Scientist: The target is a phosphotyrosine protein phosphatase I domain-containing protein from Archangiaceae, with this sequence: MNPHHVVRVLFLSMGNAARSIMAEYLLRRLGHGCFETFSAGVTPRGMVHPLALKVLRERFRLEPEGARSKSWEELREERFDLVITLCDKANEAWAVWPGQPRAAYWDEPDPVAFEGSEAARERLFIQVGRELSQRLDLLCALPVEKLLHLPPGDARAAVPL

The starting design is a 63-residue minibinder: QSPSASFLLLIYLLDAAYRKFKAFKAEASAQNDDEDEEEIEEAIDEFMKKKRERLKEKFRDLP

Computed backbone of the complex, before any changes:
């Protein structure tokens, strides 16, 4: 009756301590079982930032069970349908990211790298979390599983939004 | 190894949807007024509801 192809999504960031962690858990909830979500870092910090966990719990009312900062190398043998790289294009070297030939690249500030007051840092974590949630809601508005399996040359899929 | 056409289409559609959303959000947030945050969130929710309905119709006949 209903096909149950779960789309496997990897969120990749430099540190895997905030942006990719928040994206992983936000999409897992927003997707309502349609997505299996993962995250990893290029140079992982090894610990999830407490403010990322606080934002997920307090602003999004979700428990990020199993959240862990880890190297992309731990997932090297995994297959993903979609890779989303989260980077601060102004402050992180876009061209030196490890090549992911099947990746989208999203411009997102790294709130862990913020050098202002702790209150301002927390506001940036909240802002990034909100922006990620809004972007991921748009992803959920697309028939991603169907689009990934679209036969070649289907002109209807080329129609602008 | 090059990305498949279906993958590239997904990325294109996602980028296009984001650009439209950014434009909508900018219009909805033209005023910096804390009293308007709830109304802005309601407008965003309605935009997303309409977007889902339109996408369902546009892609109804996908295999």
């Amino acid at each position: 009756m209903n096909p149950h192809h779960v789309v496997r999504v990897l969120f990749l960031s430099m540190g895997n301590a905030a942006r990719s962690i928040m994206a992983e858990y936000l999409l897992r909830r927003l997707g309502h079982g349609c997505f299996e979500t993962f995250s990893a870092g290029v140079t992982p910090r090894g610990m999830v930032h407490p403010l990322a966990l606080k934002v997920l719990r307090e602003r999004f009312r979700l428990e990020p069970e199993g959240a862990r900062s880890k190297s992309w190398e731990e997932l090297r043998e995994e297959r993903f349908d979609l890779v989303i790289t989260l980077c601060d294009k102004a402050n992180e070297a876009w061209a030196v990211w490890p090549g992911q030939p099947r990746a989208a690249y999203w411009d997102e500030p790294d709130p862990v790298a913020f050098e202002g007051s702790e209150a301002a840092r927390e506001r940036l974590f909240i802002q990034v979390g909100r922006e990620l949630s809004q972007r991921l809601d748009l992803l959920c508005a697309l028939p991603v599983e169907k689009l990934l399996h679209l036969p070649p040359g289907d002109a209807r899929a080329a129609v602008p939004l | 190894q090059s990305p498949s056409a279906s993958f590239l289409l997904l990325i294109y559609l996602l980028d296009a949807a984001y650009r439209k959303f950014k434009a909508f959000k900018a219009e909805a947030s033209a005023q910096n007024d804390d009293e308007d945050e709830e109304e802005i969130e309601e407008a965003i929710d309605e935009f997303m509801k309409k977007k889902r309905e339109r996408l369902k119709e546009k892609f109804r006949d996908l295999p």

Where does it sit?

Colleague: Its two helices lie against the target helix bearing Q134, D137 and L138, the hydrophobic stretch from L142 to L150, and nearby strands. Every structure and binding effect here is computed rather than measured, and may be mistaken.

Scientist: Does S4E+L10S bring about stronger binding than the start?

Colleague: No, predicted binding weakens greatly. Loop residue S4 only grazes the target's R102, whereas L10, in the first helix, nestles against target L82, V144 and L148. The mutant has no reliable pose. Putting polar serine in that greasy patch is the likelier cause, though the edits aren't separated.

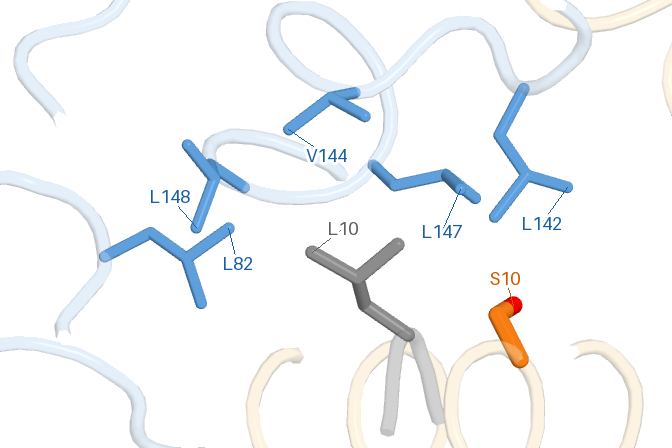
L10S near target L82, V144 and L148, with the old side chain gray, the new one orange and target residues blue. Throughout, dashed lines are the polar contacts of just the one model drawn; some don't hold up in repeat predictions, and the text doesn't count them.

Scientist: How would you classify K25E+K51S: enhancing, neutral or detrimental?

Colleague: Enhancing, in the prediction. In the first helix, E25 keeps the lysine's hydrogen bond to target Q134 and adds a salt bridge with R130, plausibly a better charge match. In the second, K51 has no lasting contact and S51 just brushes target L138. The pose also shifts, moving binder L10 from target L82 and L148 toward L142 and L147. Neither edit can take sole credit, and both enter the current lead.

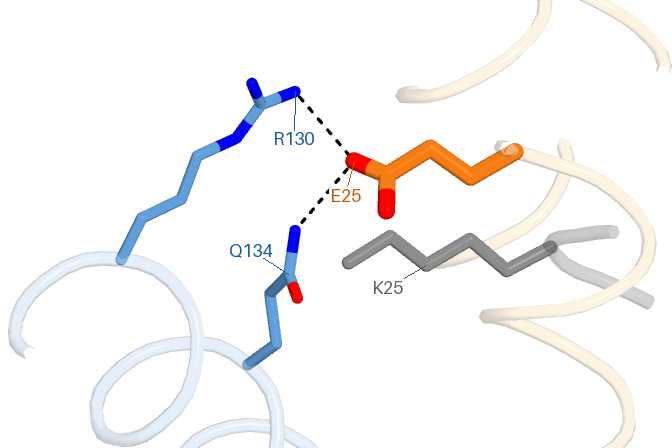
K25E beside target R130 and Q134.

Scientist: Imagine the current lead with only F59E. How would its affinity compare?

Colleague: Predicted affinity is roughly unchanged. F59, late in the second helix, lies against target L142, P143 and L147, while glutamate keeps only P143. Small gains along the binder's first helix and preceding loop may compensate. The ring appears dispensable, but the edit isn't kept.

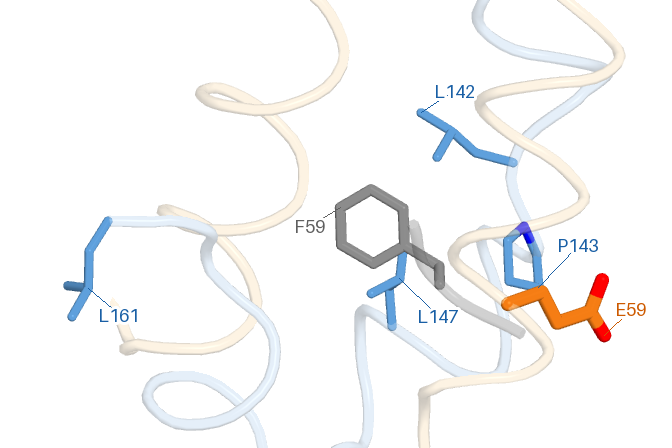
F59E with target L142, P143 and L147.

Scientist: Does I11M+L55R strengthen binding?

Colleague: No, computed binding is far weaker. Binder I11 rests on A104 in a target strand, and L55, in the second helix, on target L138 and L142. The mutant finds no dependable placement. Arginine's charge would suit those leucines poorly, though the methionine may contribute.

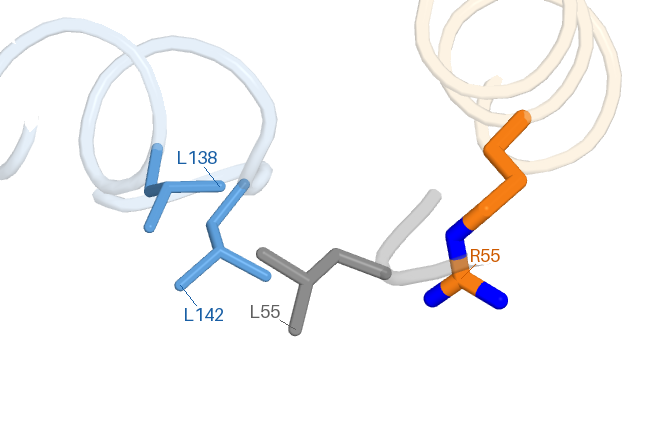
L55R, laid onto the earlier design's pose, by target L138 and L142.

Scientist: Is F59Y enhancing, neutral or detrimental?

Colleague: Neutral, as modelled. Tyrosine retains target L142 and P143, gives up L147 and hydrogen-bonds to the backbone of A158. Binder L55 meanwhile loses target L138. The extra bond brings no evident net gain, so the current lead stands.

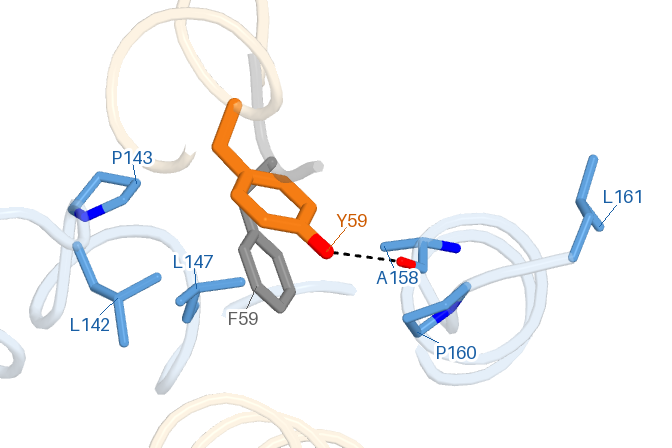
F59Y among target L142, P143, L147 and A158.

Scientist: Suppose the only edit is F59V. How does affinity compare?

Colleague: Higher affinity is predicted. Valine stays on target P143 and trades L142 and L147 for K146, while binder L10 gains target K146 and L150. A compact hydrophobic residue may let this region settle better than either ring or glutamate does. V59 joins the current lead.

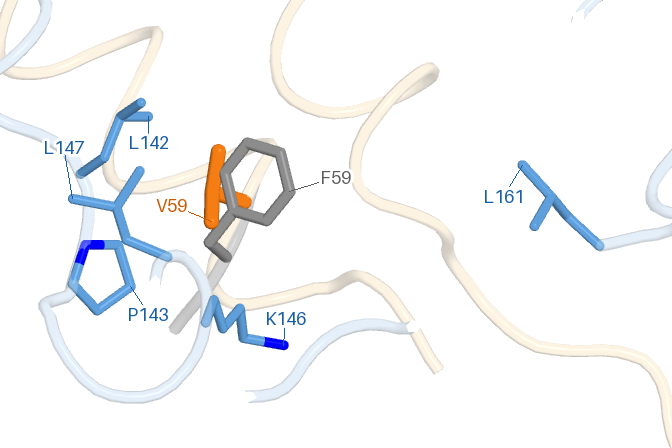
F59V with target L142, P143, K146 and L147.

Scientist: Does D15P give stronger binding?

Colleague: No, binding is expected to weaken. Binder D15 only skims target W106, and proline makes no persistent contact. The pose shifts, and binder F7 loses its backbone hydrogen bond to target P151, while L8 leaves target G153. Proline lacks the amide hydrogen a helix needs, so it probably distorts the first helix. It is dropped.

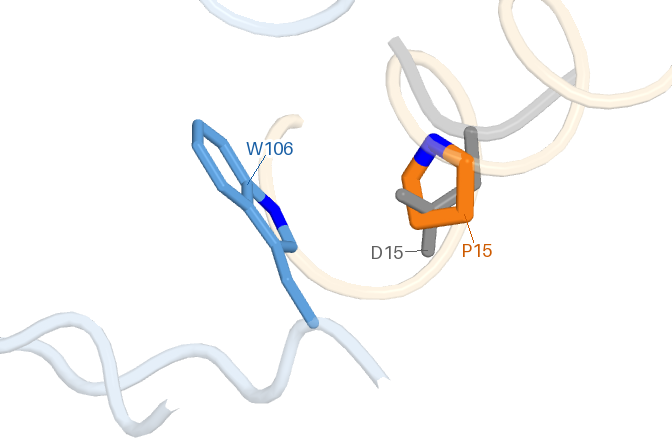
D15P near target W106.

Scientist: How would you class S4G+F21I?

Colleague: Computed to be neutral, so neither is kept. Position 4 is free of the target either way. In the first helix, F21 leans on target Q134, whereas isoleucine meets L138. Binder Y18 makes the opposite exchange, which may balance things, although binder K22 loses its hydrogen bond to Q134.

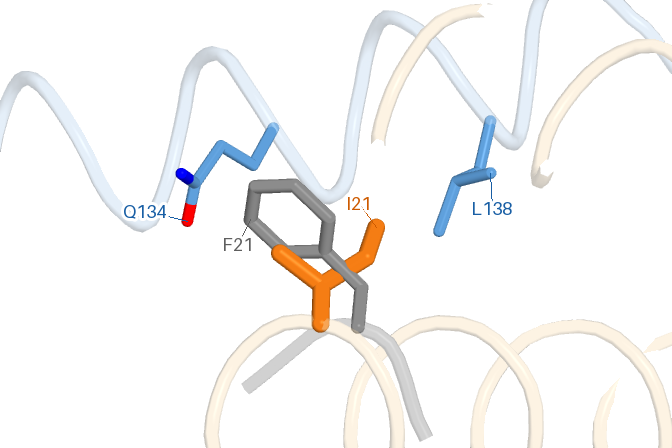
F21I beside target Q134 and L138.

Scientist: Picture the current lead with F7H+Y18Q. What happens to affinity?

Colleague: Predicted affinity is far lower. Both sit in the first helix, F7 against target L82, R102 and P152, and Y18 against R135 and L138. No trustworthy pose remains. Both replacements are smaller and more polar, so lost hydrophobic packing is a reasonable explanation, without singling out either.

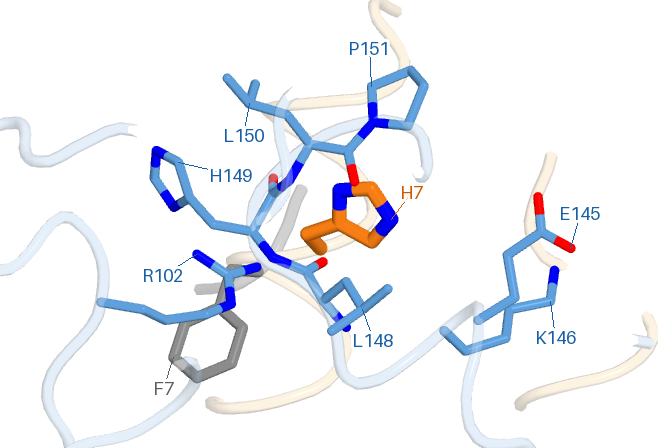
F7H with target R102, L150 and P151.

Scientist: Does P3M+L9M improve binding?

Colleague: No, modelled binding matches the current lead, which stays. Binder P3 sits in a loop without contacts, and helical L9 scarcely reaches target L161. Neither methionine engages the target, so there seems little to gain or lose.

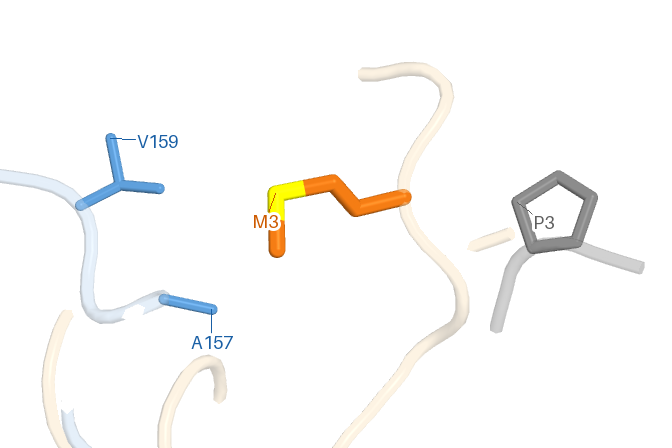
P3M near target A157 and V159, with the old binder laid onto the new pose.

Scientist: Enhancing, neutral or detrimental for F7H+E25D?

Colleague: Detrimental, by the prediction. H7 barely reaches target R102, losing the phenylalanine's packing and its backbone bond to P151. D25 forms a salt bridge with target R130, but the hydrogen bonds to Q134 from binder positions 22 and 25 disappear. Either edit could hurt. Since H7 here still allows a pose, Y18Q probably adds to the earlier, larger loss.

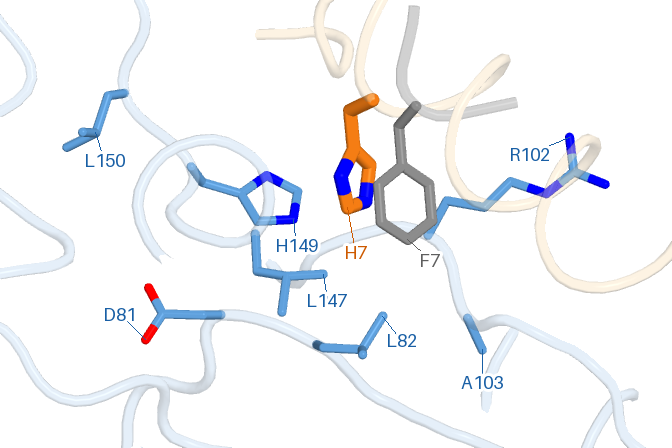
F7H with target L82, R102 and A103.

Scientist: Imagine S6K alone. How would affinity compare?

Colleague: Comparable affinity is expected. Loop residue S6 lightly touches target L150 through G153, while lysine lies along L147 and H149. The pose shifts: binder L14 and V59 gain target L142, but F7 loses target L82 and its bond to P151. These seem to cancel, and S6 remains.

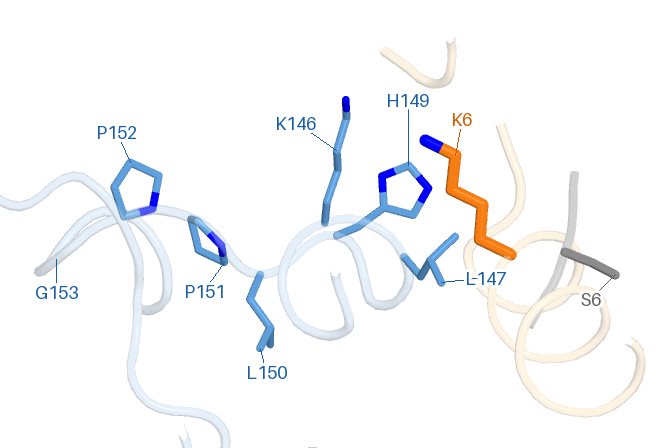
S6K by target L147, H149 and L150 through G153.

Scientist: Does L8Y+E25N bring stronger binding?

Colleague: No, predicted binding weakens sharply. Near the start of the first helix, L8 hydrogen-bonds backbone to backbone with target P152 and fits against G153, D154 and A155. Tyrosine keeps only A155, perhaps being too bulky for that loop. N25 only grazes target R130 and Q134, and the hydrogen bonds to Q134 from binder positions 22 and 25 are lost again. The blame can't be divided.

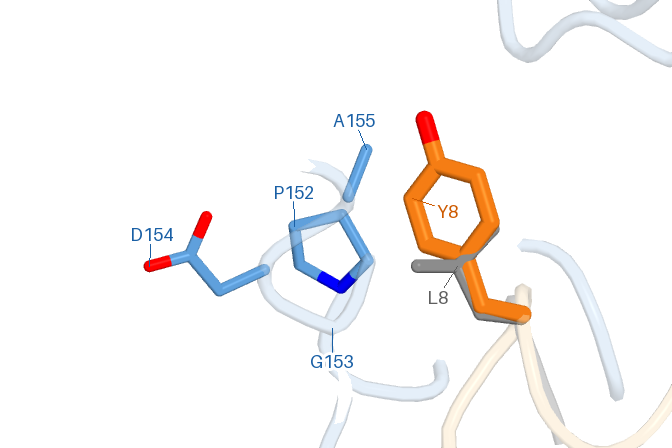
L8Y against target P152, G153, D154 and A155.

Scientist: How do you classify L10E+V59E?

Colleague: Strongly detrimental, as computed. Binder L10 sits among target L142, K146, L147 and L150, and V59 on P143 and K146. The mutant has no convincing pose. Glutamate at 59 is tolerated in an earlier design, which points to a charge buried at position 10 as the main problem, though that remains an inference.

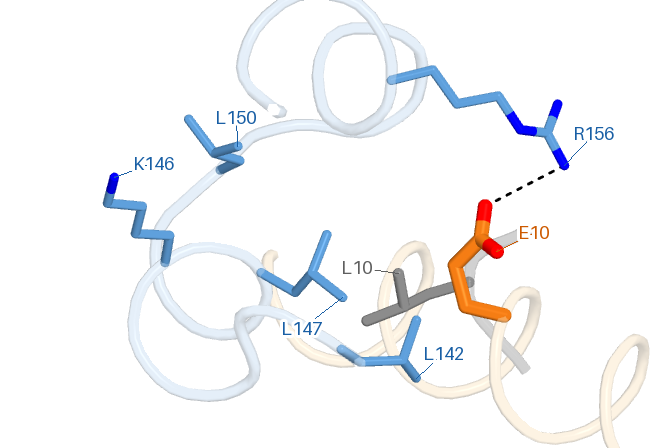
L10E among target L142, K146, L147 and L150.

Scientist: If the current lead carried S51A+P63K, how would it compare?

Colleague: Predicted affinity is about the same. Alanine at 51 brushes target L138 just as serine does, and the terminal lysine skims target H149, where proline has no contact. Packing around binder L10 and V59 reshuffles, but both edited positions look peripheral. Neither edit is carried forward.

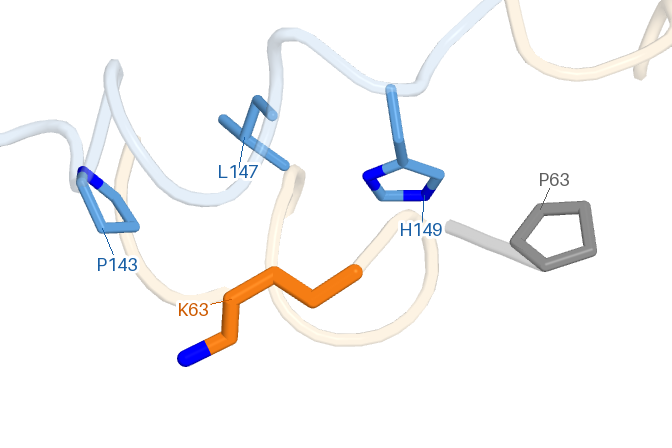
P63K near target P143, L147 and H149, with the old binder laid onto the new pose.

Scientist: Does F21S+L55F strengthen binding?

Colleague: No, modelled binding is weaker. Serine abandons the ring's contact with target Q134. F55 keeps target L138 and L142 and adds A141, yet binder Y18 and M48 lose L138, and binder K22 loses its bond to Q134. A gap at 21, crowding at 55, or both could be responsible.

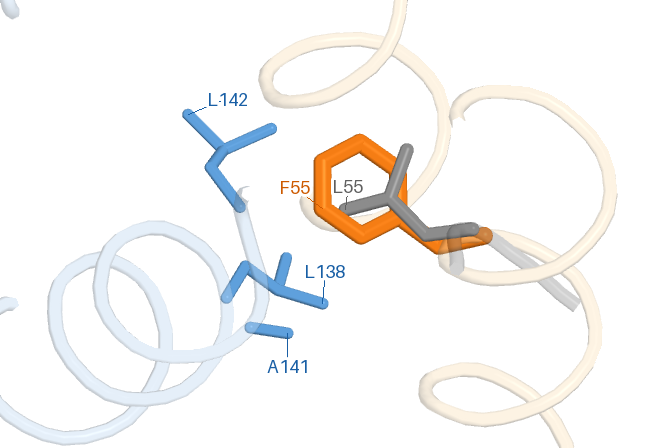
L55F against target L138, A141 and L142.

Scientist: Which design comes out best overall?

Colleague: The one with K25E+K51S+F59V, which has a confidently modelled interface and is predicted to bind far better than the start. Its sequence is: QSPSASFLLLIYLLDAAYRKFKAFEAEASAQNDDEDEEEIEEAIDEFMKKSRERLKEKVRDLP

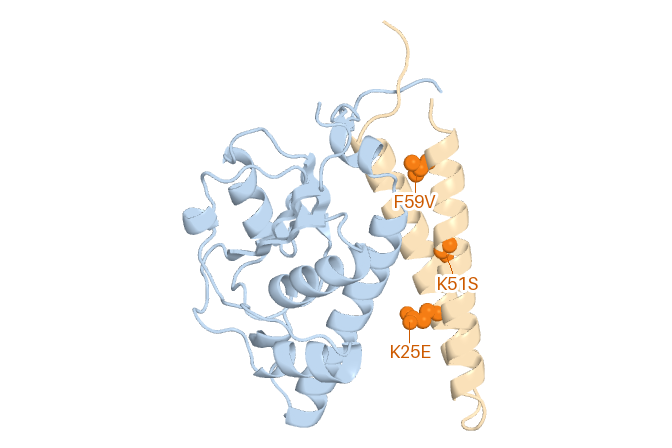
The final complex, with the target pale blue, the binder pale orange and side chains that differ from the start as orange spheres.

Scientist: So what does this target want from a binder?

Colleague: The predictions favor a hydrophobic core. Binder L10 sits among target L142, L147 and L150, I11 rests on A104, and L14, Y18, M48 and L55 gather around L138. Binder F7 and L8 hold the target's P151 to A155 loop through packing and backbone hydrogen bonds. At 59, small hydrophobic valine against target P143 and K146 does best, the only gain traced to a single edit.

Around that core they favor polar partners: binder K22 and E25 for target Q134, K22 also for E131, and R52 for D137. Binder positions 3, 4, 6, 9 and 63 tolerate the edits tried, and 21 accepts isoleucine.

They disfavor proline at 15 in the first helix. They also argue against polar or charged residues at 7, 10, 18, 21 and 55, larger rings at 8 and 55, and shorter side chains at 25, although those warnings all rest on paired edits.